The site on this bacterial HTH arsR-type domain-containing protein posed a problem of mixed chemistry. Its helices presented hydrophobic side chains, which favor burial, beside a polar loop and several acidic groups, which are costly to take out of water without a hydrogen-bonding or charged partner. A nanobody had to accommodate both.

Target sequence: MSTPQPEEIQQVTQMFKMLSDPTRLKILLSLQEGERNVTSIAGEVHMEQSAVSHQLKLLKDNRIIKSERQGKTILYSLDDKHVVDILQKTFEHIHHR

Starting nanobody: QVQLVESGGGLVQAGGSLRLSCAASGYTFSLGIAGWFRQAPGKEREGVAAMNFILESTLYADSVKGRFTISRDKGKNTVYLQMDSLKPEDTATYYCAARKVFTRTREYQHWGQGTQVTVSS

Backbone model:
Amino acid sequence: MSTPQPEEIQQVTQMFKMLSDPTRLKILLSLQEGERNVTSIAGEVHMEQSAVSHQLKLLKDNRIIKSERQGKTILYSLDDKHVVDILQKTFEHIHHR
Amino acid sequence: QVQLVESGGGLVQAGGSLRLSCAASGYTFSLGIAGWFRQAPGKEREGVAAMNFILESTLYADSVKGRFTISRDKGKNTVYLQMDSLKPEDTATYYCAARKVFTRTREYQHWGQGTQVTVSS
Repeated sequence: MSTPQPEEIQQVTQMFKMLSDPTRLKILLSLQEGERNVTSIAGEVHMEQSAVSHQLKLLKDNRIIKSERQGKTILYSLDDKHVVDILQKTFEHIHHR
Repeated sequence: QVQLVESGGGLVQAGGSLRLSCAASGYTFSLGIAGWFRQAPGKEREGVAAMNFILESTLYADSVKGRFTISRDKGKNTVYLQMDSLKPEDTATYYCAARKVFTRTREYQHWGQGTQVTVSS
């Protein structure tokens, strides 16, 4: 007999999984400075566009970022300001060292 | 408590060079964003250069592109502004500024006291 984990606990762990990757953190940091298309993000984080696109899909599927079509381009931006607050507190903590 | 201290300003002839330094205490440049700003008398403060140390990316005002370079000393928690081909129009008080990442605004939270740069013709 298994005991299912509460759906809320699973949502929390999935959020931290999304934030625990250096590449995804750099993508989020790029988007902190404003809306970006995939080409700009790839240039800023020093990765190929296909690898960045994969990470953007993961972040979007988990509602950490959002996208909007503007003409022929898709622009990405941060969607969840509570996630940004968590990251802010984490970086502030490390700065206090 | 965050403290930023600029140095390296002075009087220089047009066409010359200066290197500004900014040392930080209570703040780790390698985990944040630093900028150089300047303000001439009677003018608004303007951004000159910025560096995101995590992404290793830089941004420059059009008026200084190709002449100024922002850089850092990985071992000293210090950021620099190398200013080449200086013009009288670059005369200003130069400020080091820093901000943490993932803040709700993109405003700089920490500022130095400034260092004077005077470029004579």

Residues are numbered sequentially along each chain, without an antibody numbering scheme. Every structure, and every gain, loss or tie in binding, was computed rather than measured. Each step mutated the parent, meaning the best design up to that point.

## Step 1: Aromatic and aliphatic swaps

L31F+V101L left predicted affinity about the same, and the starting design remained the parent. In CDR1, F31 lay against the target's I94 and H95 but lacked leucine's backbone hydrogen bond to H95. In CDR3, L101 touched the target's L29 and F91 just as valine had. Hydrogen bonds elsewhere were both gained and lost, perhaps cancelling out.

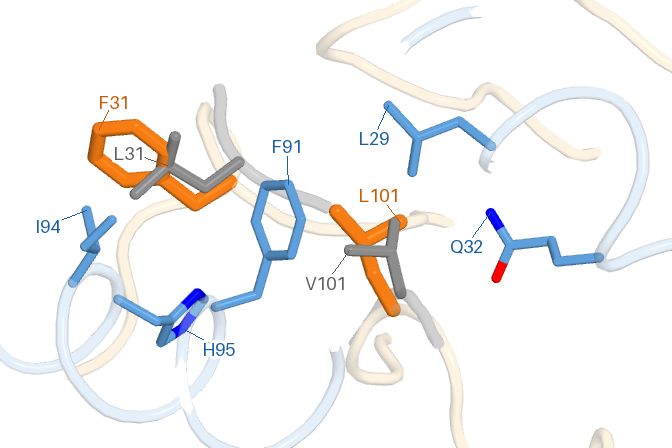
V101L and L31F near target L29, F91, I94 and H95, with old side chains gray, new ones orange and target residues blue. Dashes in these pictures mark polar contacts in a single prediction; the text goes by what most predictions agree on, which may be fewer bonds.

## Step 2: Exchanging rings

Y27W+F102Y was predicted to impair binding and was dropped. W27 in CDR1 gave up tyrosine's contact with the target's H95. In CDR3, F102 had nestled among target residues including L28, L29, V84, L87 and F91. Tyrosine kept most of these and hydrogen-bonded to the target's L25 backbone, but lost V84. Its hydroxyl may have suited this oily pocket poorly, though W27 could also have been responsible.

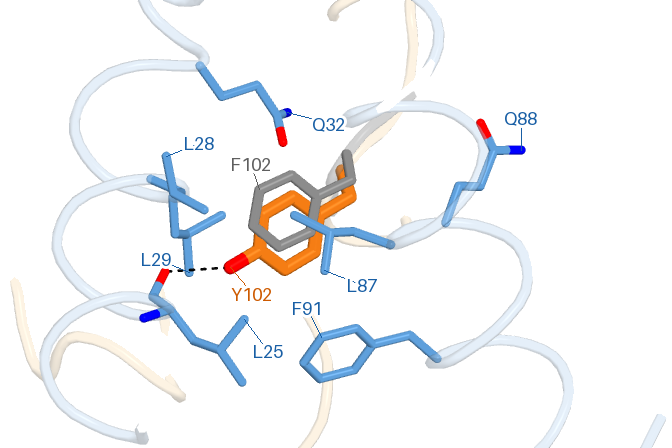
F102Y among target L25, L28, L29, L87 and F91.

## Step 3: CDR1 and CDR2

With Y27D+E56W, the modelled interaction was essentially unchanged, so the parent stayed. D27 only grazed the target's H95, where tyrosine had rested, and W56 found no lasting partner, glutamate having hardly had one. The binder's T28 and L31 lost their bonds to H95, while its I33 and N52 gained contacts around the target's L29, Q32 and E33, possibly in compensation.

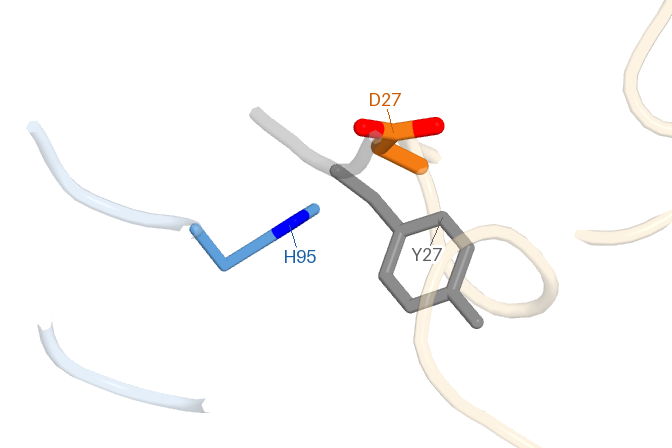
Y27D beside target H95.

## Step 4: Aliphatic replacements

L55I+F102L came out far behind in the prediction and was discarded. L55 in CDR2 had leaned on the target's K26 and L29, and F102 had occupied the hydrophobic pocket. The variant could not be placed reliably, so its contacts were unknown. Leucine may have underfilled the pocket, or isoleucine's earlier branch may have fitted badly at 55.

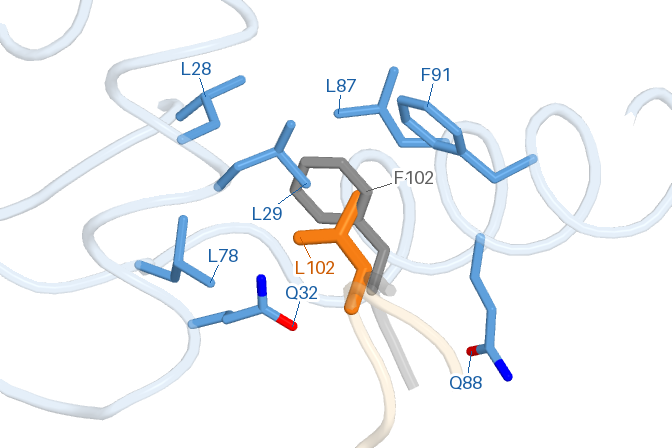
F102L with target L28, L29, L87 and F91.

## Step 5: Adding bulk

After G32I+L55F, predicted affinity was far lower, and neither mutation was kept. The binder's G32 had been at the fringe of the target's H95, and L55 against K26 and L29. No dependable complex emerged. Isoleucine could have restricted the CDR1 backbone, or the ring could have crowded the target helix.

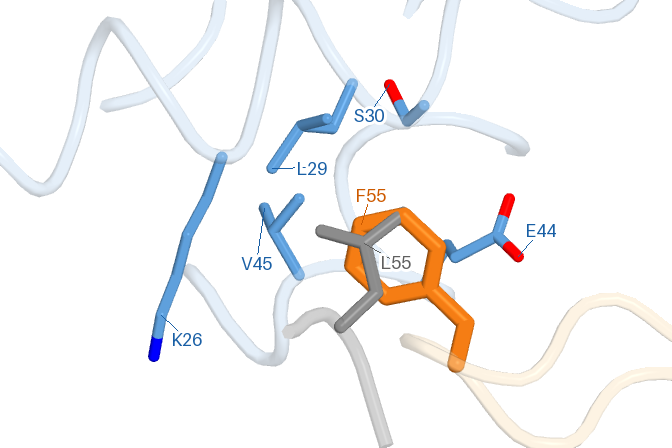
L55F near target K26, L29, S30 and E44.

## Step 6: Tryptophan and glutamine

L55W+R104Q was predicted to weaken binding greatly, leaving the parent in place. R104 in CDR3 had formed a salt bridge with the target's D85, albeit near the like-charged K81. Neutral glutamine could not supply that ion pair, and tryptophan was much bulkier than L55. With the binding geometry uncertain, both remained possible causes.

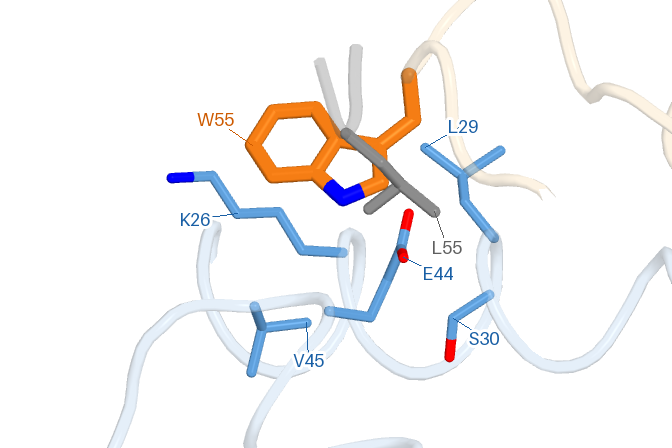
L55W near target K26, L29, S30 and E44.

## Step 7: Reshaping CDR1

L31G+I33L came out far ahead in the prediction and became the parent. Glycine surrendered leucine's contact with the target's I94 and its backbone bond to H95, and the binder's Y27 and T28 also let go of H95. Meanwhile L33 settled against the target's Q32, whereas isoleucine had only brushed E33.

In CDR2, N52 gained a hydrogen bond to the target's L29 backbone and S57 one to E44, while L55 lost its bond to H46. Releasing CDR1 may have let the nanobody seat better. However, those new bonds had each appeared in an earlier tie, so they could not alone explain the gain.

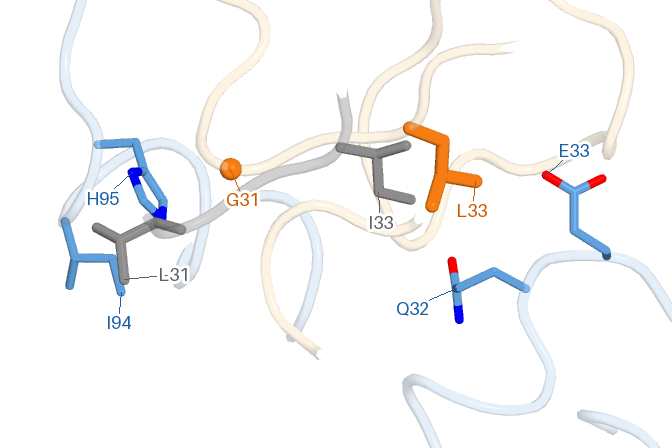
L31G and I33L with target Q32, E33, I94 and H95.

## Step 8: Moving an arginine

The modelled interaction got much weaker with S57R+R104T, which was set aside. The binder's S57 had hydrogen-bonded to the target's E44, and R104 had paired with D85. The variant had no trustworthy placement. Arginine might complement E44 in charge yet be too long for serine's space, and threonine could not replace the salt bridge.

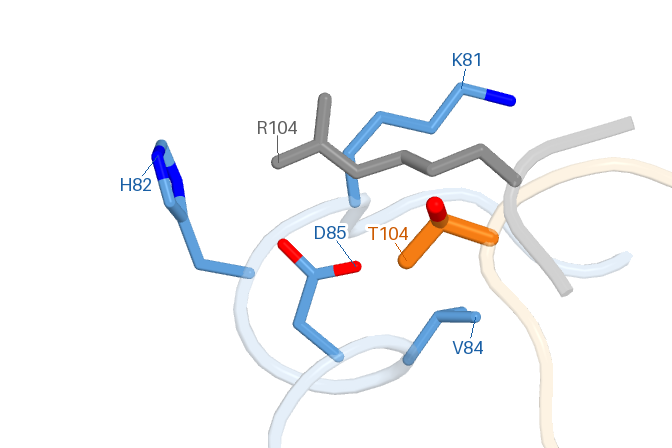
R104T laid onto the parent's pose, near target K81 and D85.

## Step 9: Glycine substitutions

L33G+L55G was predicted to impair binding severely and went no further. The binder's L33 had covered the target's Q32, and L55 had spanned K26, L29, S30 and E44. No clear binding mode was found. Removing these side chains probably cost buried surface and loosened both loops.

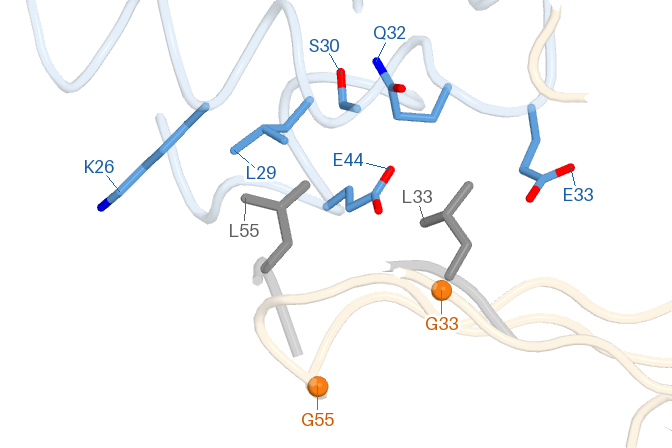
L55G and L33G laid onto the parent's pose, near target K26, L29, Q32 and E44.

## Step 10: The flanks of CDR2

Predicted affinity was lower for A50T+L59Y, so the parent stood. The binder's L59 had rested on the target's E33 and A50 had skimmed it, but neither replacement held a steady contact. The binder's L33 shifted from Q32 to E33, and N52 lost its bond to the target's L29 backbone, suggesting that the larger residues disturbed their neighbors.

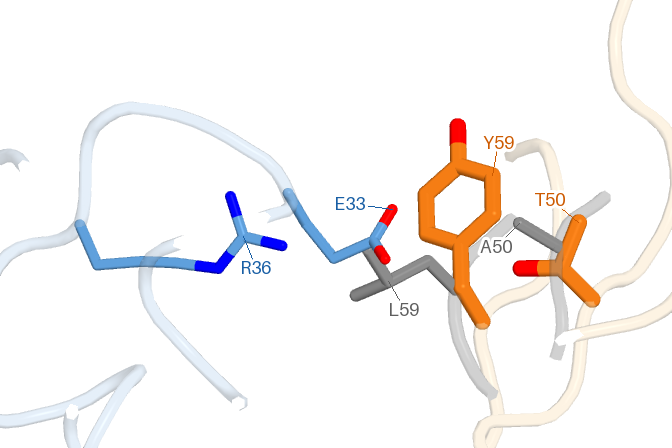
L59Y and A50T beside target E33 and R36.

## Step 11: Trading polarity

S57L+V101T fell far behind in the prediction and was not retained. Leucine removed the hydroxyl that had bonded to the target's E44, while threonine brought one to where V101 had met the target's L29, Q32 and F91. The complex was too uncertain to read, but either polarity mismatch could have hurt.

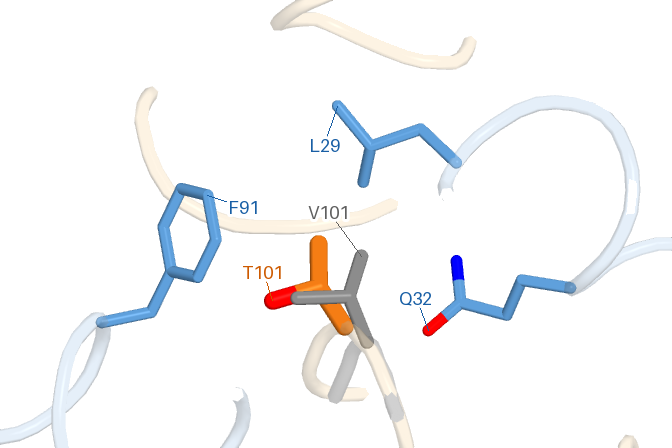
V101T with target L29, Q32 and F91.

## Step 12: Introducing aromatics

G31Y+N52F was predicted to weaken binding sharply and was dropped. Y31 reached the target's I94 and H95, much as the original leucine had. F52 touched the target's L29 but lacked asparagine's hydrogen bond to its backbone. The binder's L33 lost Q32, and its L55 and S57 lost contacts with E44. The rings apparently undid much of the seating from step 7.

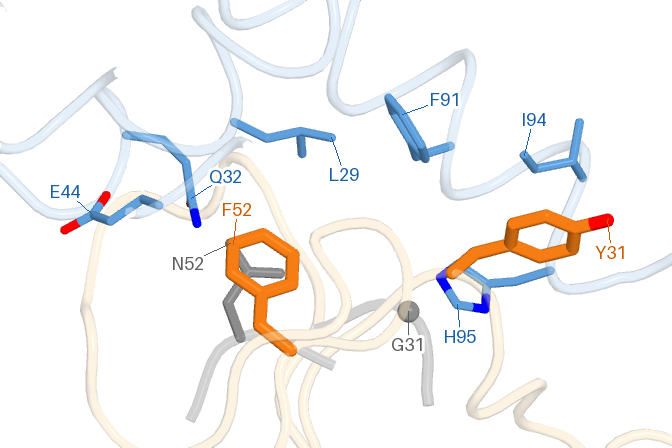
N52F and G31Y near target L29, F91, I94 and H95.

## Step 13: Phenylalanine and lysine

L55F+R106K gave a far lower predicted affinity, and the parent was kept. R106 in CDR3 had lain along the target's Q32, E33 and G34, and lysine preserved its charge without its flat guanidinium group. No reliable arrangement was obtained. Because L55F had also featured in step 5, the ring was the likelier culprit, though it was never tested alone.

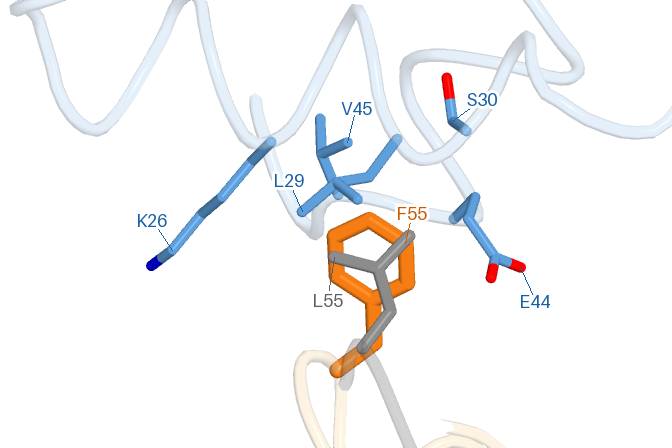
L55F near target K26, L29, E44 and V45.

## Step 14: Aspartate and asparagine

With L55D+R99N, the modelled interaction became far weaker, and the pair was rejected. Aspartate put a negative charge where leucine had touched the target's L29 and acidic E44. Asparagine may have been too short to reproduce the bond from the binder's R99 to the target's Q32 backbone. Without a credible complex, both explanations stayed tentative.

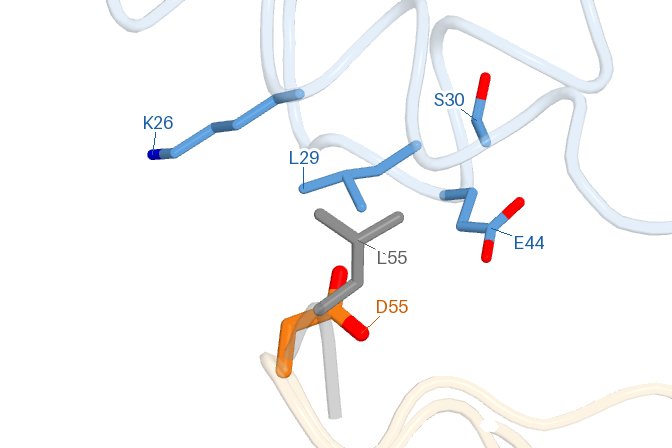
L55D laid onto the parent's pose, near target K26, L29, S30 and E44.

## Step 15: Tyrosines by the loop

A50Y+R106Y was predicted to improve binding and became the parent. Y50 pressed against the target's E33, which alanine had scarcely reached, and Y106 followed arginine's path along Q32, E33 and G34. Broad rings may have covered this loop better, outweighing lost packing between the binder's L59 and E33 and between its R104 and D85.

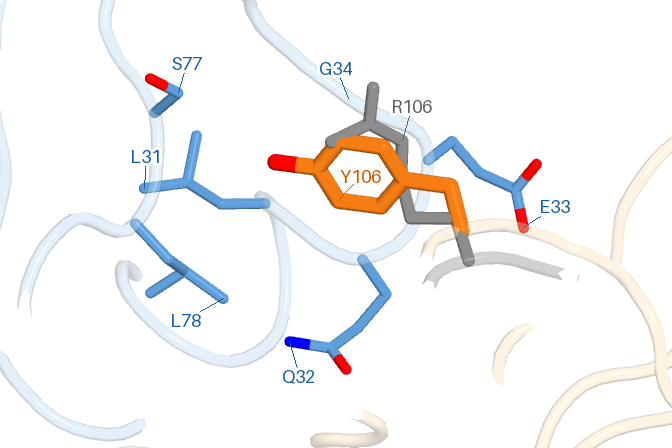
R106Y along target Q32, E33 and G34.

## Step 16: Small polar residues

Predicted affinity was higher with S30D+Y50S, and both mutations were kept. The binder's D30, like serine before it, hardly met the target's H95. S50 replaced tyrosine's packing with a hydrogen bond to the target's E33, although the binder's R99 lost its salt bridge there. The binder's L33 gained contact with E33, and F102 gained V84 and a backbone bond to Q88. A compact hydroxyl may have allowed closer seating, but an effect of D30 could not be excluded.

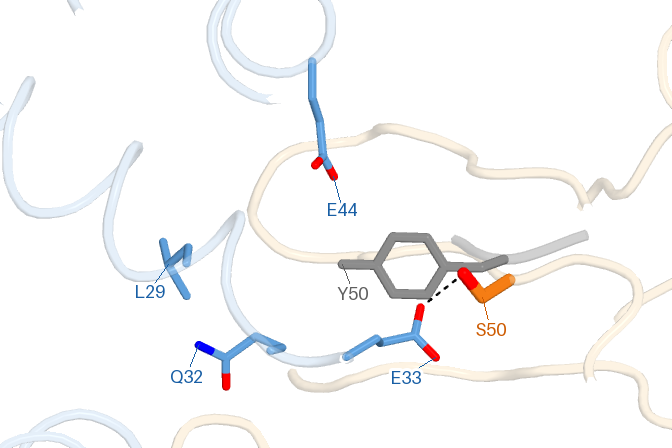
Y50S with target L29, Q32, E33 and E44.

## The resulting design

The step 16 design was the best overall, carrying S30D+L31G+I33L+A50S+R106Y. Its predicted affinity was far higher than that of the start, and its interface was modelled with confidence.

Final nanobody: QVQLVESGGGLVQAGGSLRLSCAASGYTFDGGLAGWFRQAPGKEREGVASMNFILESTLYADSVKGRFTISRDKGKNTVYLQMDSLKPEDTATYYCAARKVFTRTYEYQHWGQGTQVTVSS

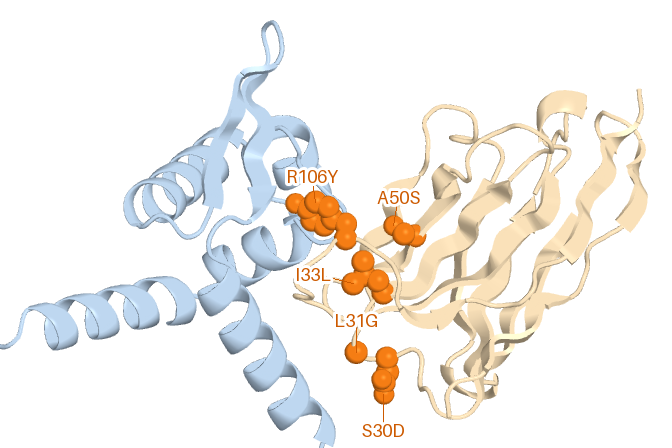
The final complex, with the target pale blue, the binder pale orange and side chains that differ from the start as orange spheres.

## What the predictions favored

Mutations came in pairs, so preferences at single positions remained inferences. The predictions favored a hydrophobic core, with the binder's F102 in the pocket lined by the target's L28, L29, L78, V84, L87 and F91, and its I54 and V101 over L29 and F91. Leucine suited binder position 55, as every variant replacing it came out far behind in the prediction.

Around that core, the models favored compact hydrogen-bonding groups: the binder's S50 for the target's E33, N52 for the L29 backbone and S57 for E44. The target's Q32–G34 loop was covered by the binder's L33, R99, Y106 and Y108, while the binder's K100 and R104 paired with the target's E92 and D85.

The predictions argued against bulk at binder positions 52 and 57, added polarity at 101 and 102, and losing the charge at 104. They also gave little reason to pursue the target's I94 and H95, since the best design had glycine at 31 and no firm hold on either.